User: The target is YukD, a ubiquitin-like protein from Bacillales, and the binder is an antibody Fv.

Target sequence: MYIEVTVDLSHYDAEEFDLRLSDFHSIKKMIDIAWQARSISERQREGHWVRVVNKQTAFPGYLTLAECGITTGDRLEIL

Starting design: VH: QVQLLESGAVLARPGTSVKISCKASGFSIYNNITHWVKQRPGQGLEWIGGNLPIRRLQMYDPKFQGRVTITADTSTSTVFMELSSLRSEDTAVYYCAREVLEHLAYWGQGTLVTVSS VL: DIQMTQSPSSLSASVGDRVTITCKASQDIDGVLSWYQQKPEKAPKSLIYYASRLEDGVPSRFSGSGSGTDYTLTISSLQPEDFATYYCLQMDSRPPTFGGGTKVEIK

Where does the antibody sit?

Model: It covers the target's Phe59, Pro60 and Tyr62, reaching Glu67 on one side and Lys28 and the Glu46–Trp49 stretch on the other. Numbering is sequential along each chain, not an antibody scheme. Nothing here is measured: all structures and effects on binding are predictions. Each candidate is compared with the template, the best design so far. Binder residues are labelled heavy or light; the rest are the target's.

User: Heavy Arg55, in CDR-H2, rests against Phe59 and Cys68 and hydrogen-bonds to the backbone of Glu67 and Cys68. Is binding preserved with heavy p.Arg55Ser?

Model: No, predicted binding falls sharply, and no reliable pose emerges. This template may depend on arginine's long reach to hold that edge of the site.

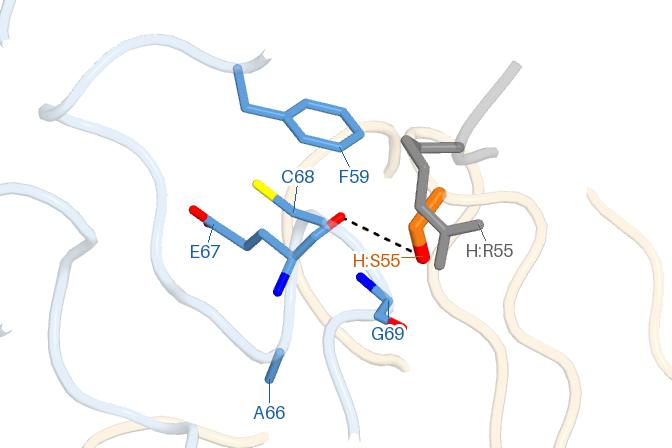
Heavy p.Arg55Ser near Phe59, Glu67 and Cys68, with the old side chain gray, the new one orange and target residues blue. The close-ups each come from a single predicted structure, whose polar contacts are dashed; the description keeps to bonds found in a majority of the models.

User: Heavy Ile33, in CDR-H1, grazes Tyr62, and light Asp92, in CDR-L3, forms a salt bridge with Lys28. How would you categorise heavy p.Ile33Ser + light p.Asp92Asn?

Model: Strongly affinity-reducing, by prediction. The complex cannot be placed with confidence. Losing either the hydrophobic side chain or the charge pair could be responsible.

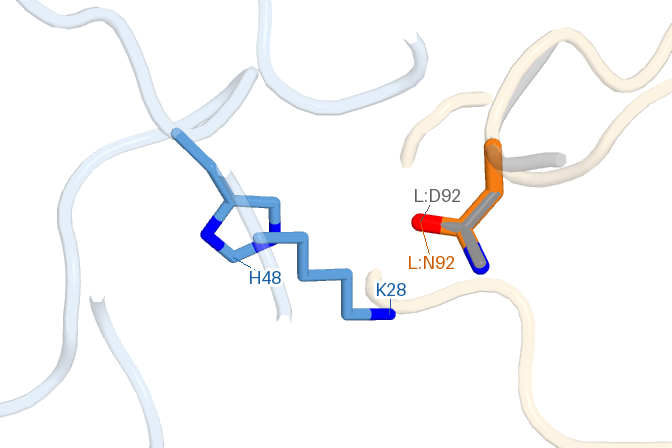
Light p.Asp92Asn with Lys28 and His48.

User: Heavy Gln58, heavy Val100 and light Pro96 make no steady target contact. Does heavy p.Gln58Glu + heavy p.Val100Ile + light p.Pro96His push affinity up or down?

Model: Up, in the model, and this becomes the template. Light His96 lies against Tyr62, while the other two still make no lasting contact. Heavy Ile33 now meets Pro60, and heavy Glu102 hydrogen-bonds to the backbone of His48 and Gly61. A ring beside Tyr62 plausibly helps, but the three substitutions share the credit.

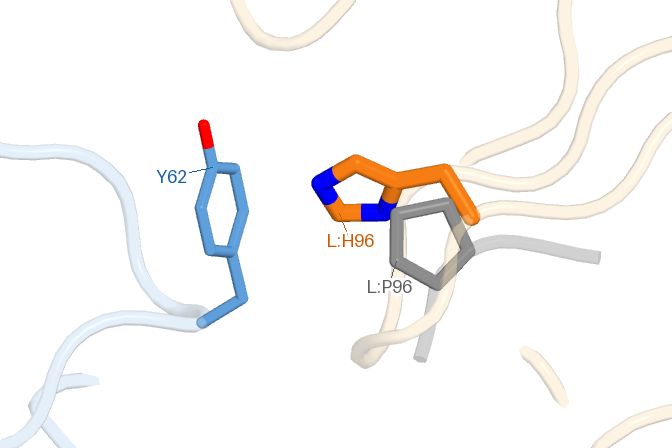
Light p.Pro96His beside Tyr62.

User: With heavy Ile33 resting on Pro60, would heavy p.Ile33Asn hurt how the binder sticks?

Model: Yes, it's predicted to hurt badly, leaving no dependable pose. Asparagine is similar in size but polar, which suggests that Pro60's ring needs a hydrophobic partner.

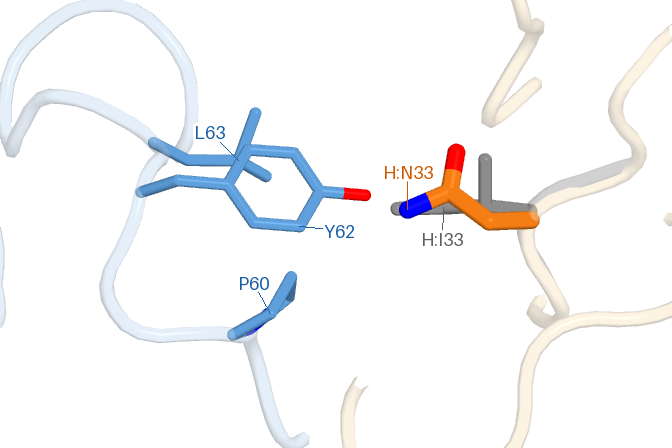
Heavy p.Ile33Asn near Pro60, Tyr62 and Leu63.

User: Heavy Ile33 contacts Pro60, and heavy Ile54 brushes Thr57. Is binding preserved with heavy p.Ile33Leu + heavy p.Ile54Leu?

Model: Yes, essentially preserved in the prediction, so the template stays. Heavy Leu33 keeps the Pro60 contact, heavy Leu54 reaches Phe59, and heavy Met59 meets Tyr62. Both swaps retain size and hydrophobicity, probably why they are tolerated.

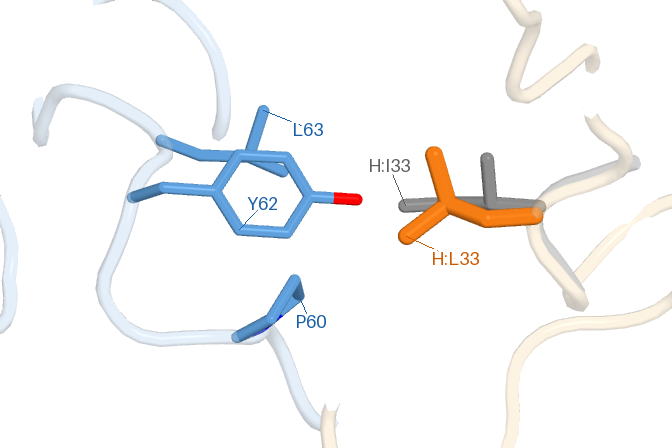
Heavy p.Ile33Leu near Pro60, Tyr62 and Leu63.

User: Heavy Glu99, in CDR-H3, lies against Tyr62 and hydrogen-bonds to it. Which category fits heavy p.Glu99Ile?

Model: Affinity-reducing, with a large predicted loss and no trustworthy pose. Isoleucine cannot accept a hydrogen bond, so it may leave the tyrosine's hydroxyl without a partner.

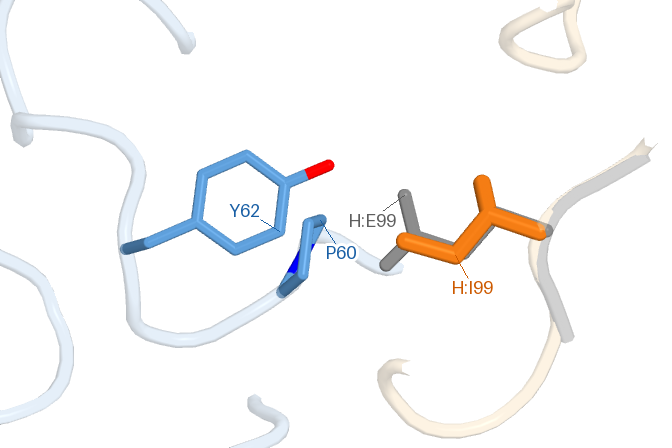
Heavy p.Glu99Ile with Pro60 and Tyr62.

User: Heavy Ile54 skims Thr57, heavy Arg55 holds Phe59, Glu67 and Cys68, and light Tyr50, in CDR-L2, covers Glu46 and Gly47. I'd welcome your opinion on which way heavy p.Ile54Leu + heavy p.Arg55Tyr + light p.Tyr50Ser moves affinity.

Model: Far down, as modelled. Heavy Leu54 contacts Thr57. Heavy Tyr55 touches Phe59 and hydrogen-bonds to Lys55 but gives up the backbone bonds, and light Ser50 loses steady contact. Since heavy Leu54 is tolerated earlier, the other two are likelier causes.

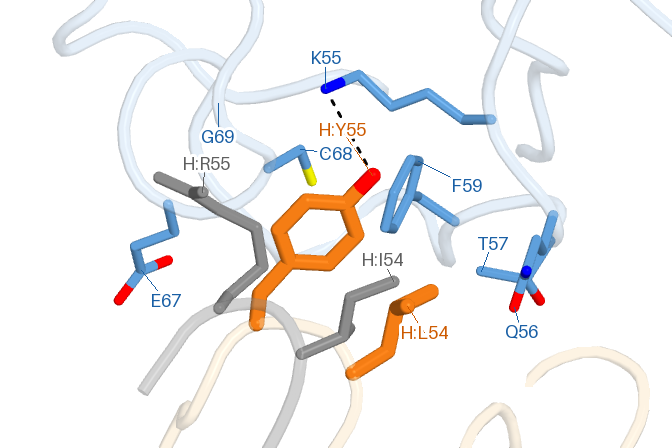
Heavy p.Arg55Tyr + heavy p.Ile54Leu near Lys55, Thr57, Phe59 and Glu67.

User: Heavy Ile33 sits on Pro60, heavy Arg55 on Phe59 and the Glu67–Cys68 backbone, and heavy Leu57 on Leu63 and Glu67. Would heavy p.Ile33Tyr + heavy p.Arg55Leu + heavy p.Leu57Lys hurt?

Model: Yes, severely, according to the prediction, which settles on no clear pose. Tyrosine may crowd Pro60, leucine's side chain cannot hydrogen-bond, and lysine brings charge beside Leu63. Their effects cannot be separated.

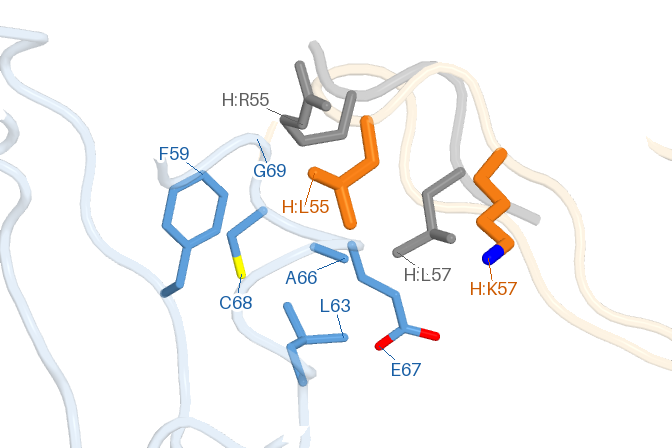
Heavy p.Arg55Leu + heavy p.Leu57Lys near Phe59, Leu63, Glu67 and Cys68.

User: Light His96 touches Tyr62, while heavy Ile100 and light Gly31 have no steady partner. Is binding preserved with heavy p.Ile100Val + light p.Gly31Asn + light p.His96Phe?

Model: Yes, predicted binding is about the same, and the template is unchanged. Light Phe96 also lies on Tyr62, suggesting either ring can serve, and the other two make no stable contact. Tyr62 gains heavy Met59 as a neighbour but loses light Met91.

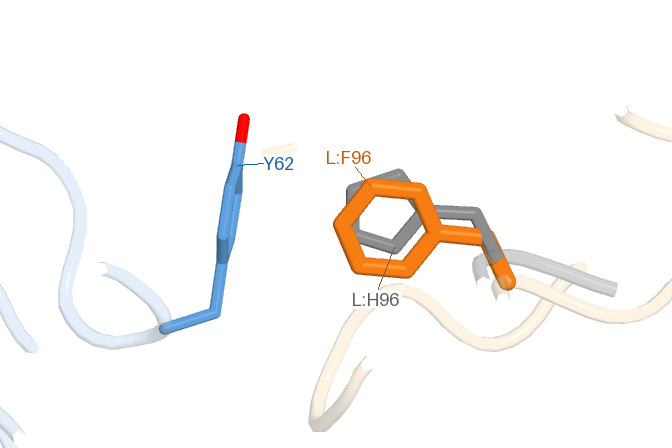
Light p.His96Phe beside Tyr62.

User: Heavy Glu99 bonds to Tyr62, light Val32 grazes His48, and light Tyr50 covers Glu46 and Gly47. Categorise heavy p.Glu99Phe + light p.Val32Gln + light p.Tyr50Gln.

Model: Computed to be strongly affinity-reducing, with no credible pose. Phenylalanine, like isoleucine, removes the hydrogen bond to Tyr62, though either light-chain substitution may also contribute.

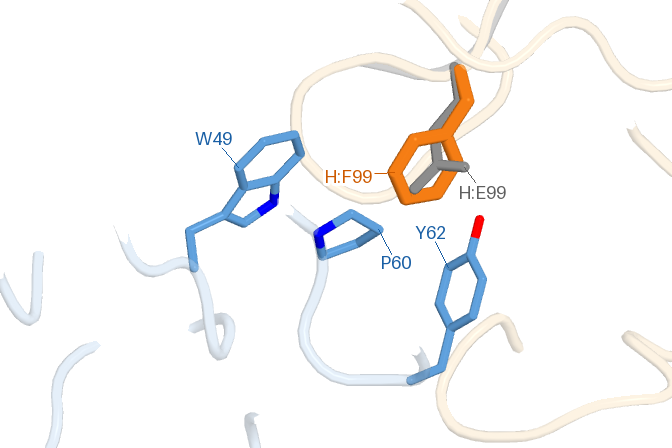
Heavy p.Glu99Phe near Trp49, Pro60 and Tyr62.

User: Heavy Leu101, in CDR-H3, leans on Trp49. Does heavy p.Leu101Pro push affinity up or down?

Model: Up, by prediction, making it the new template. Heavy Pro101 touches both Trp49 and Pro60. Heavy Glu99 also reaches Pro60, heavy Glu102 meets His48, and light Tyr49 hydrogen-bonds to Glu46. Proline's compact ring probably suits the two target rings, and it may steady the loop.

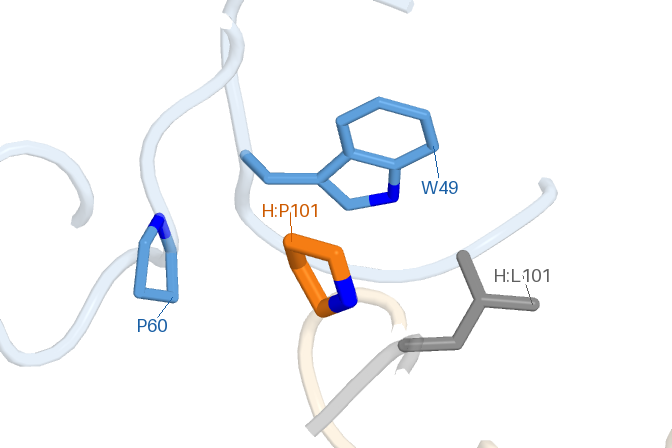
Heavy p.Leu101Pro with Trp49 and Pro60.

User: Heavy Ile33 contacts Pro60, light Tyr50 now spans Arg43 and Arg45 through His48, and light Asp92 pairs with Lys28. Would heavy p.Ile33Met + light p.Tyr50His + light p.Asp92Glu hurt?

Model: Yes, it's predicted to hurt. Heavy Met33 trades Pro60 for Tyr62 and Leu63, light His50 keeps only Gly47, and light Tyr49 loses its bond to Glu46. Light Glu92 retains the salt bridge, so the lost packing seems the likelier cause.

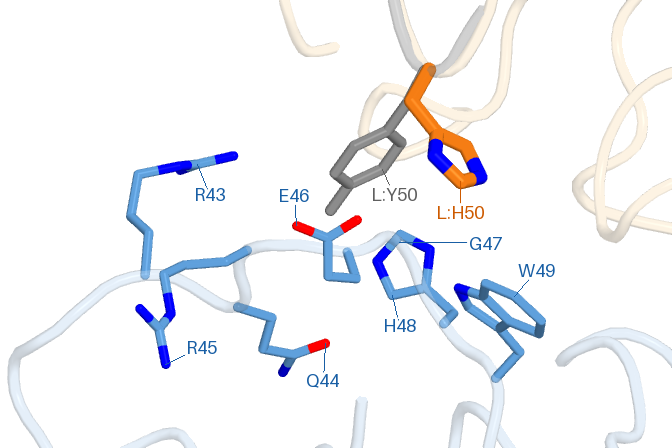
Light p.Tyr50His beside the stretch from Arg43 to Trp49.

User: Heavy Thr34, in CDR-H1, has no steady target contact. Is binding preserved with heavy p.Thr34Val?

Model: Yes, essentially preserved in the model, and the template stays. The similarly shaped valine makes no regular contact either. Light Tyr50 gains a hydrogen bond to the Gln44 backbone, without evident benefit.

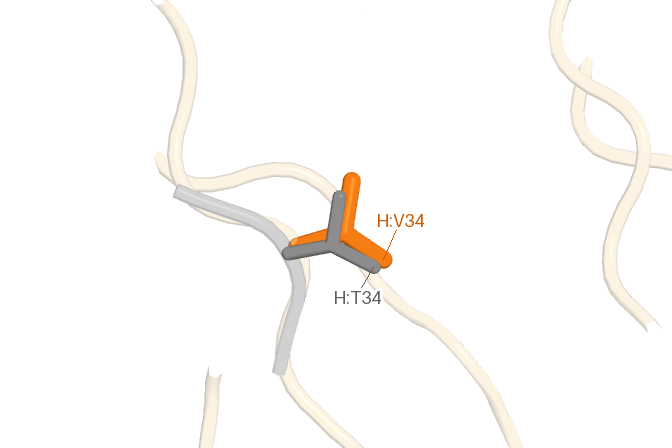
Heavy p.Thr34Val, with no target residue close enough to be drawn.

User: Heavy Arg55 lies along Phe59, Cys68 and Gly69 and bonds to the Glu67–Cys68 backbone. Light Gly31, in CDR-L1, just brushes Arg43. Which category fits heavy p.Arg55Ser + light p.Gly31Asn?

Model: Affinity-enhancing, as predicted, and it becomes the template. Heavy Ser55 keeps a hydrogen bond to the Glu67 backbone and touches Cys68, while light Asn31 hydrogen-bonds to Arg43. Heavy Asn31 engages Gln56 and Thr57, heavy His35 bonds to Tyr62, and light Asp30 no longer sits near the like-charged Asp32.

Serine alone is very damaging in the starting design, so context matters. Contacts gained since then may make arginine's reach dispensable, but neither substitution is isolated on this background.

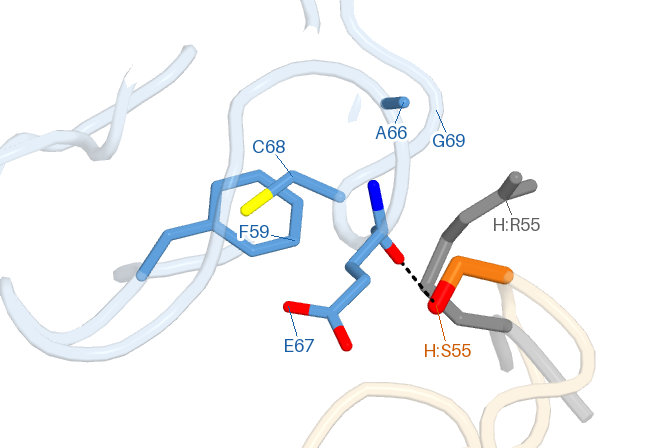
Heavy p.Arg55Ser near Phe59, Glu67, Cys68 and Gly69.

User: Heavy Pro101 nestles against Trp49, Ala58 and Pro60. Light Arg94, in CDR-L3, lies on Tyr62, bonds to its backbone and forms a salt bridge with Glu67. Is affinity up or down with heavy p.Pro101Gln + light p.Arg94Gln?

Model: Steeply down, in the prediction. The pose shifts, leaving heavy Gln101 only grazing Tyr62 and Thr64, and light Gln94 grazing Gln36. The hydrogen bonds from heavy Asn31 and heavy His35 vanish. Removing a hydrophobic contact and a charge pair together probably unseats the antibody.

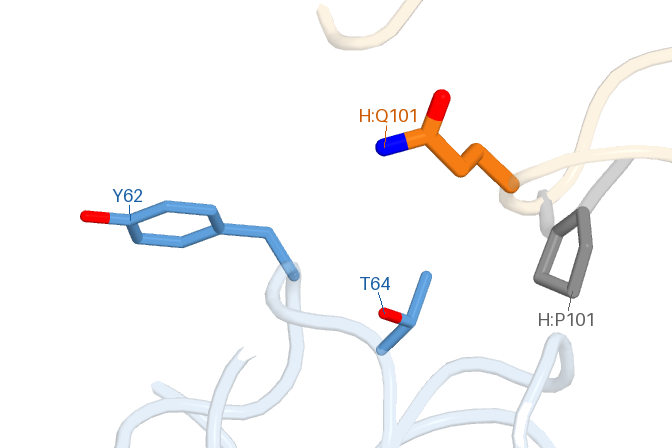
Heavy p.Pro101Gln with Tyr62 and Thr64.

User: Heavy Ile33 rests on Pro60, heavy Ser55 bonds to the Glu67 backbone and touches Cys68, and light Ser93 skims Tyr62. Would heavy p.Ile33Glu + heavy p.Ser55Leu + light p.Ser93Ile hurt?

Model: Yes, a large loss is expected, and the pose is unresolved. Charge against Pro60 and the loss of serine's hydroxyl are both plausible causes, and the part played by light Ile93 is unknown.

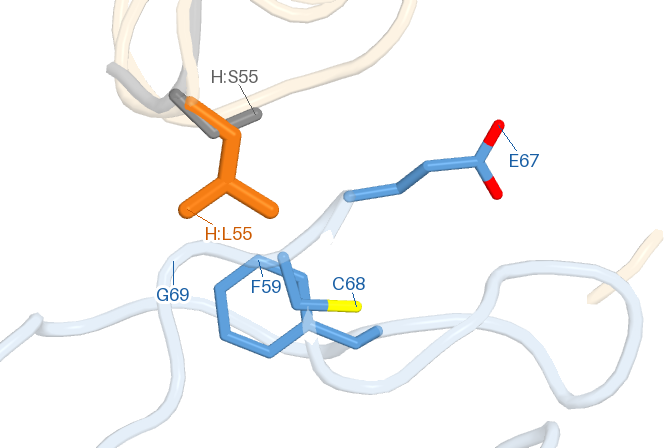
Heavy p.Ser55Leu near Phe59, Glu67 and Cys68.

User: Which design is best overall?

Model: The current template, which carries heavy p.Arg55Ser + heavy p.Gln58Glu + heavy p.Val100Ile + heavy p.Leu101Pro + light p.Gly31Asn + light p.Pro96His. Its predicted binding is far better than the starting design's, and its interface is modelled with confidence.

Final design: VH: QVQLLESGAVLARPGTSVKISCKASGFSIYNNITHWVKQRPGQGLEWIGGNLPISRLEMYDPKFQGRVTITADTSTSTVFMELSSLRSEDTAVYYCAREIPEHLAYWGQGTLVTVSS VL: DIQMTQSPSSLSASVGDRVTITCKASQDIDNVLSWYQQKPEKAPKSLIYYASRLEDGVPSRFSGSGSGTDYTLTISSLQPEDFATYYCLQMDSRPHTFGGGTKVEIK

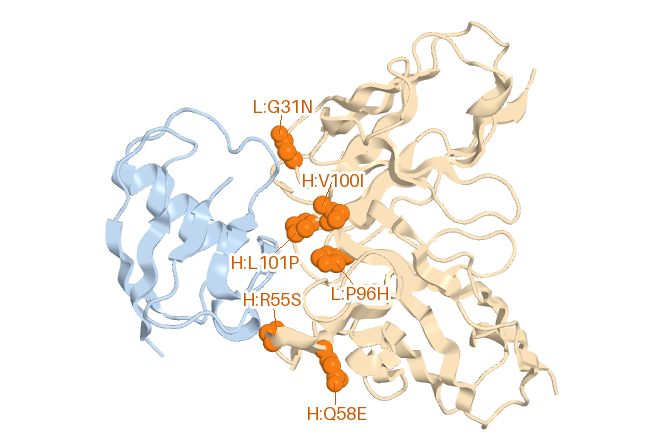
The whole final complex, target pale blue and binder pale orange, with side chains that differ from the start as orange spheres.

User: What does this target want from a binder?

Model: The predictions favor close hydrophobic packing around Pro60, with isoleucine or leucine at heavy 33 and proline at heavy 101, which also meets Trp49. For Tyr62, they favor a hydrogen bond from heavy Glu99 and a histidine or phenylalanine ring at light 96.

Around that centre, the favored designs keep light Tyr50 across the Gln44–His48 stretch, light Asp30 and light Asp92 opposite Lys28, and light Arg94 opposite Glu67. Light Asn31 can add a bond to Arg43. The support here is less direct, since these positions either stay fixed or change only alongside others. Heavy 55 appears to need a hydrogen-bond donor for the Glu67 backbone, with serine working only in the later context.

The predictions argue against polar or charged residues at heavy 33 and hydrophobic ones at heavy 99. More tentatively, they disfavor leucine or tyrosine at heavy 55, a smaller side chain at light 50, and removing the charges that face Lys28 and Glu67.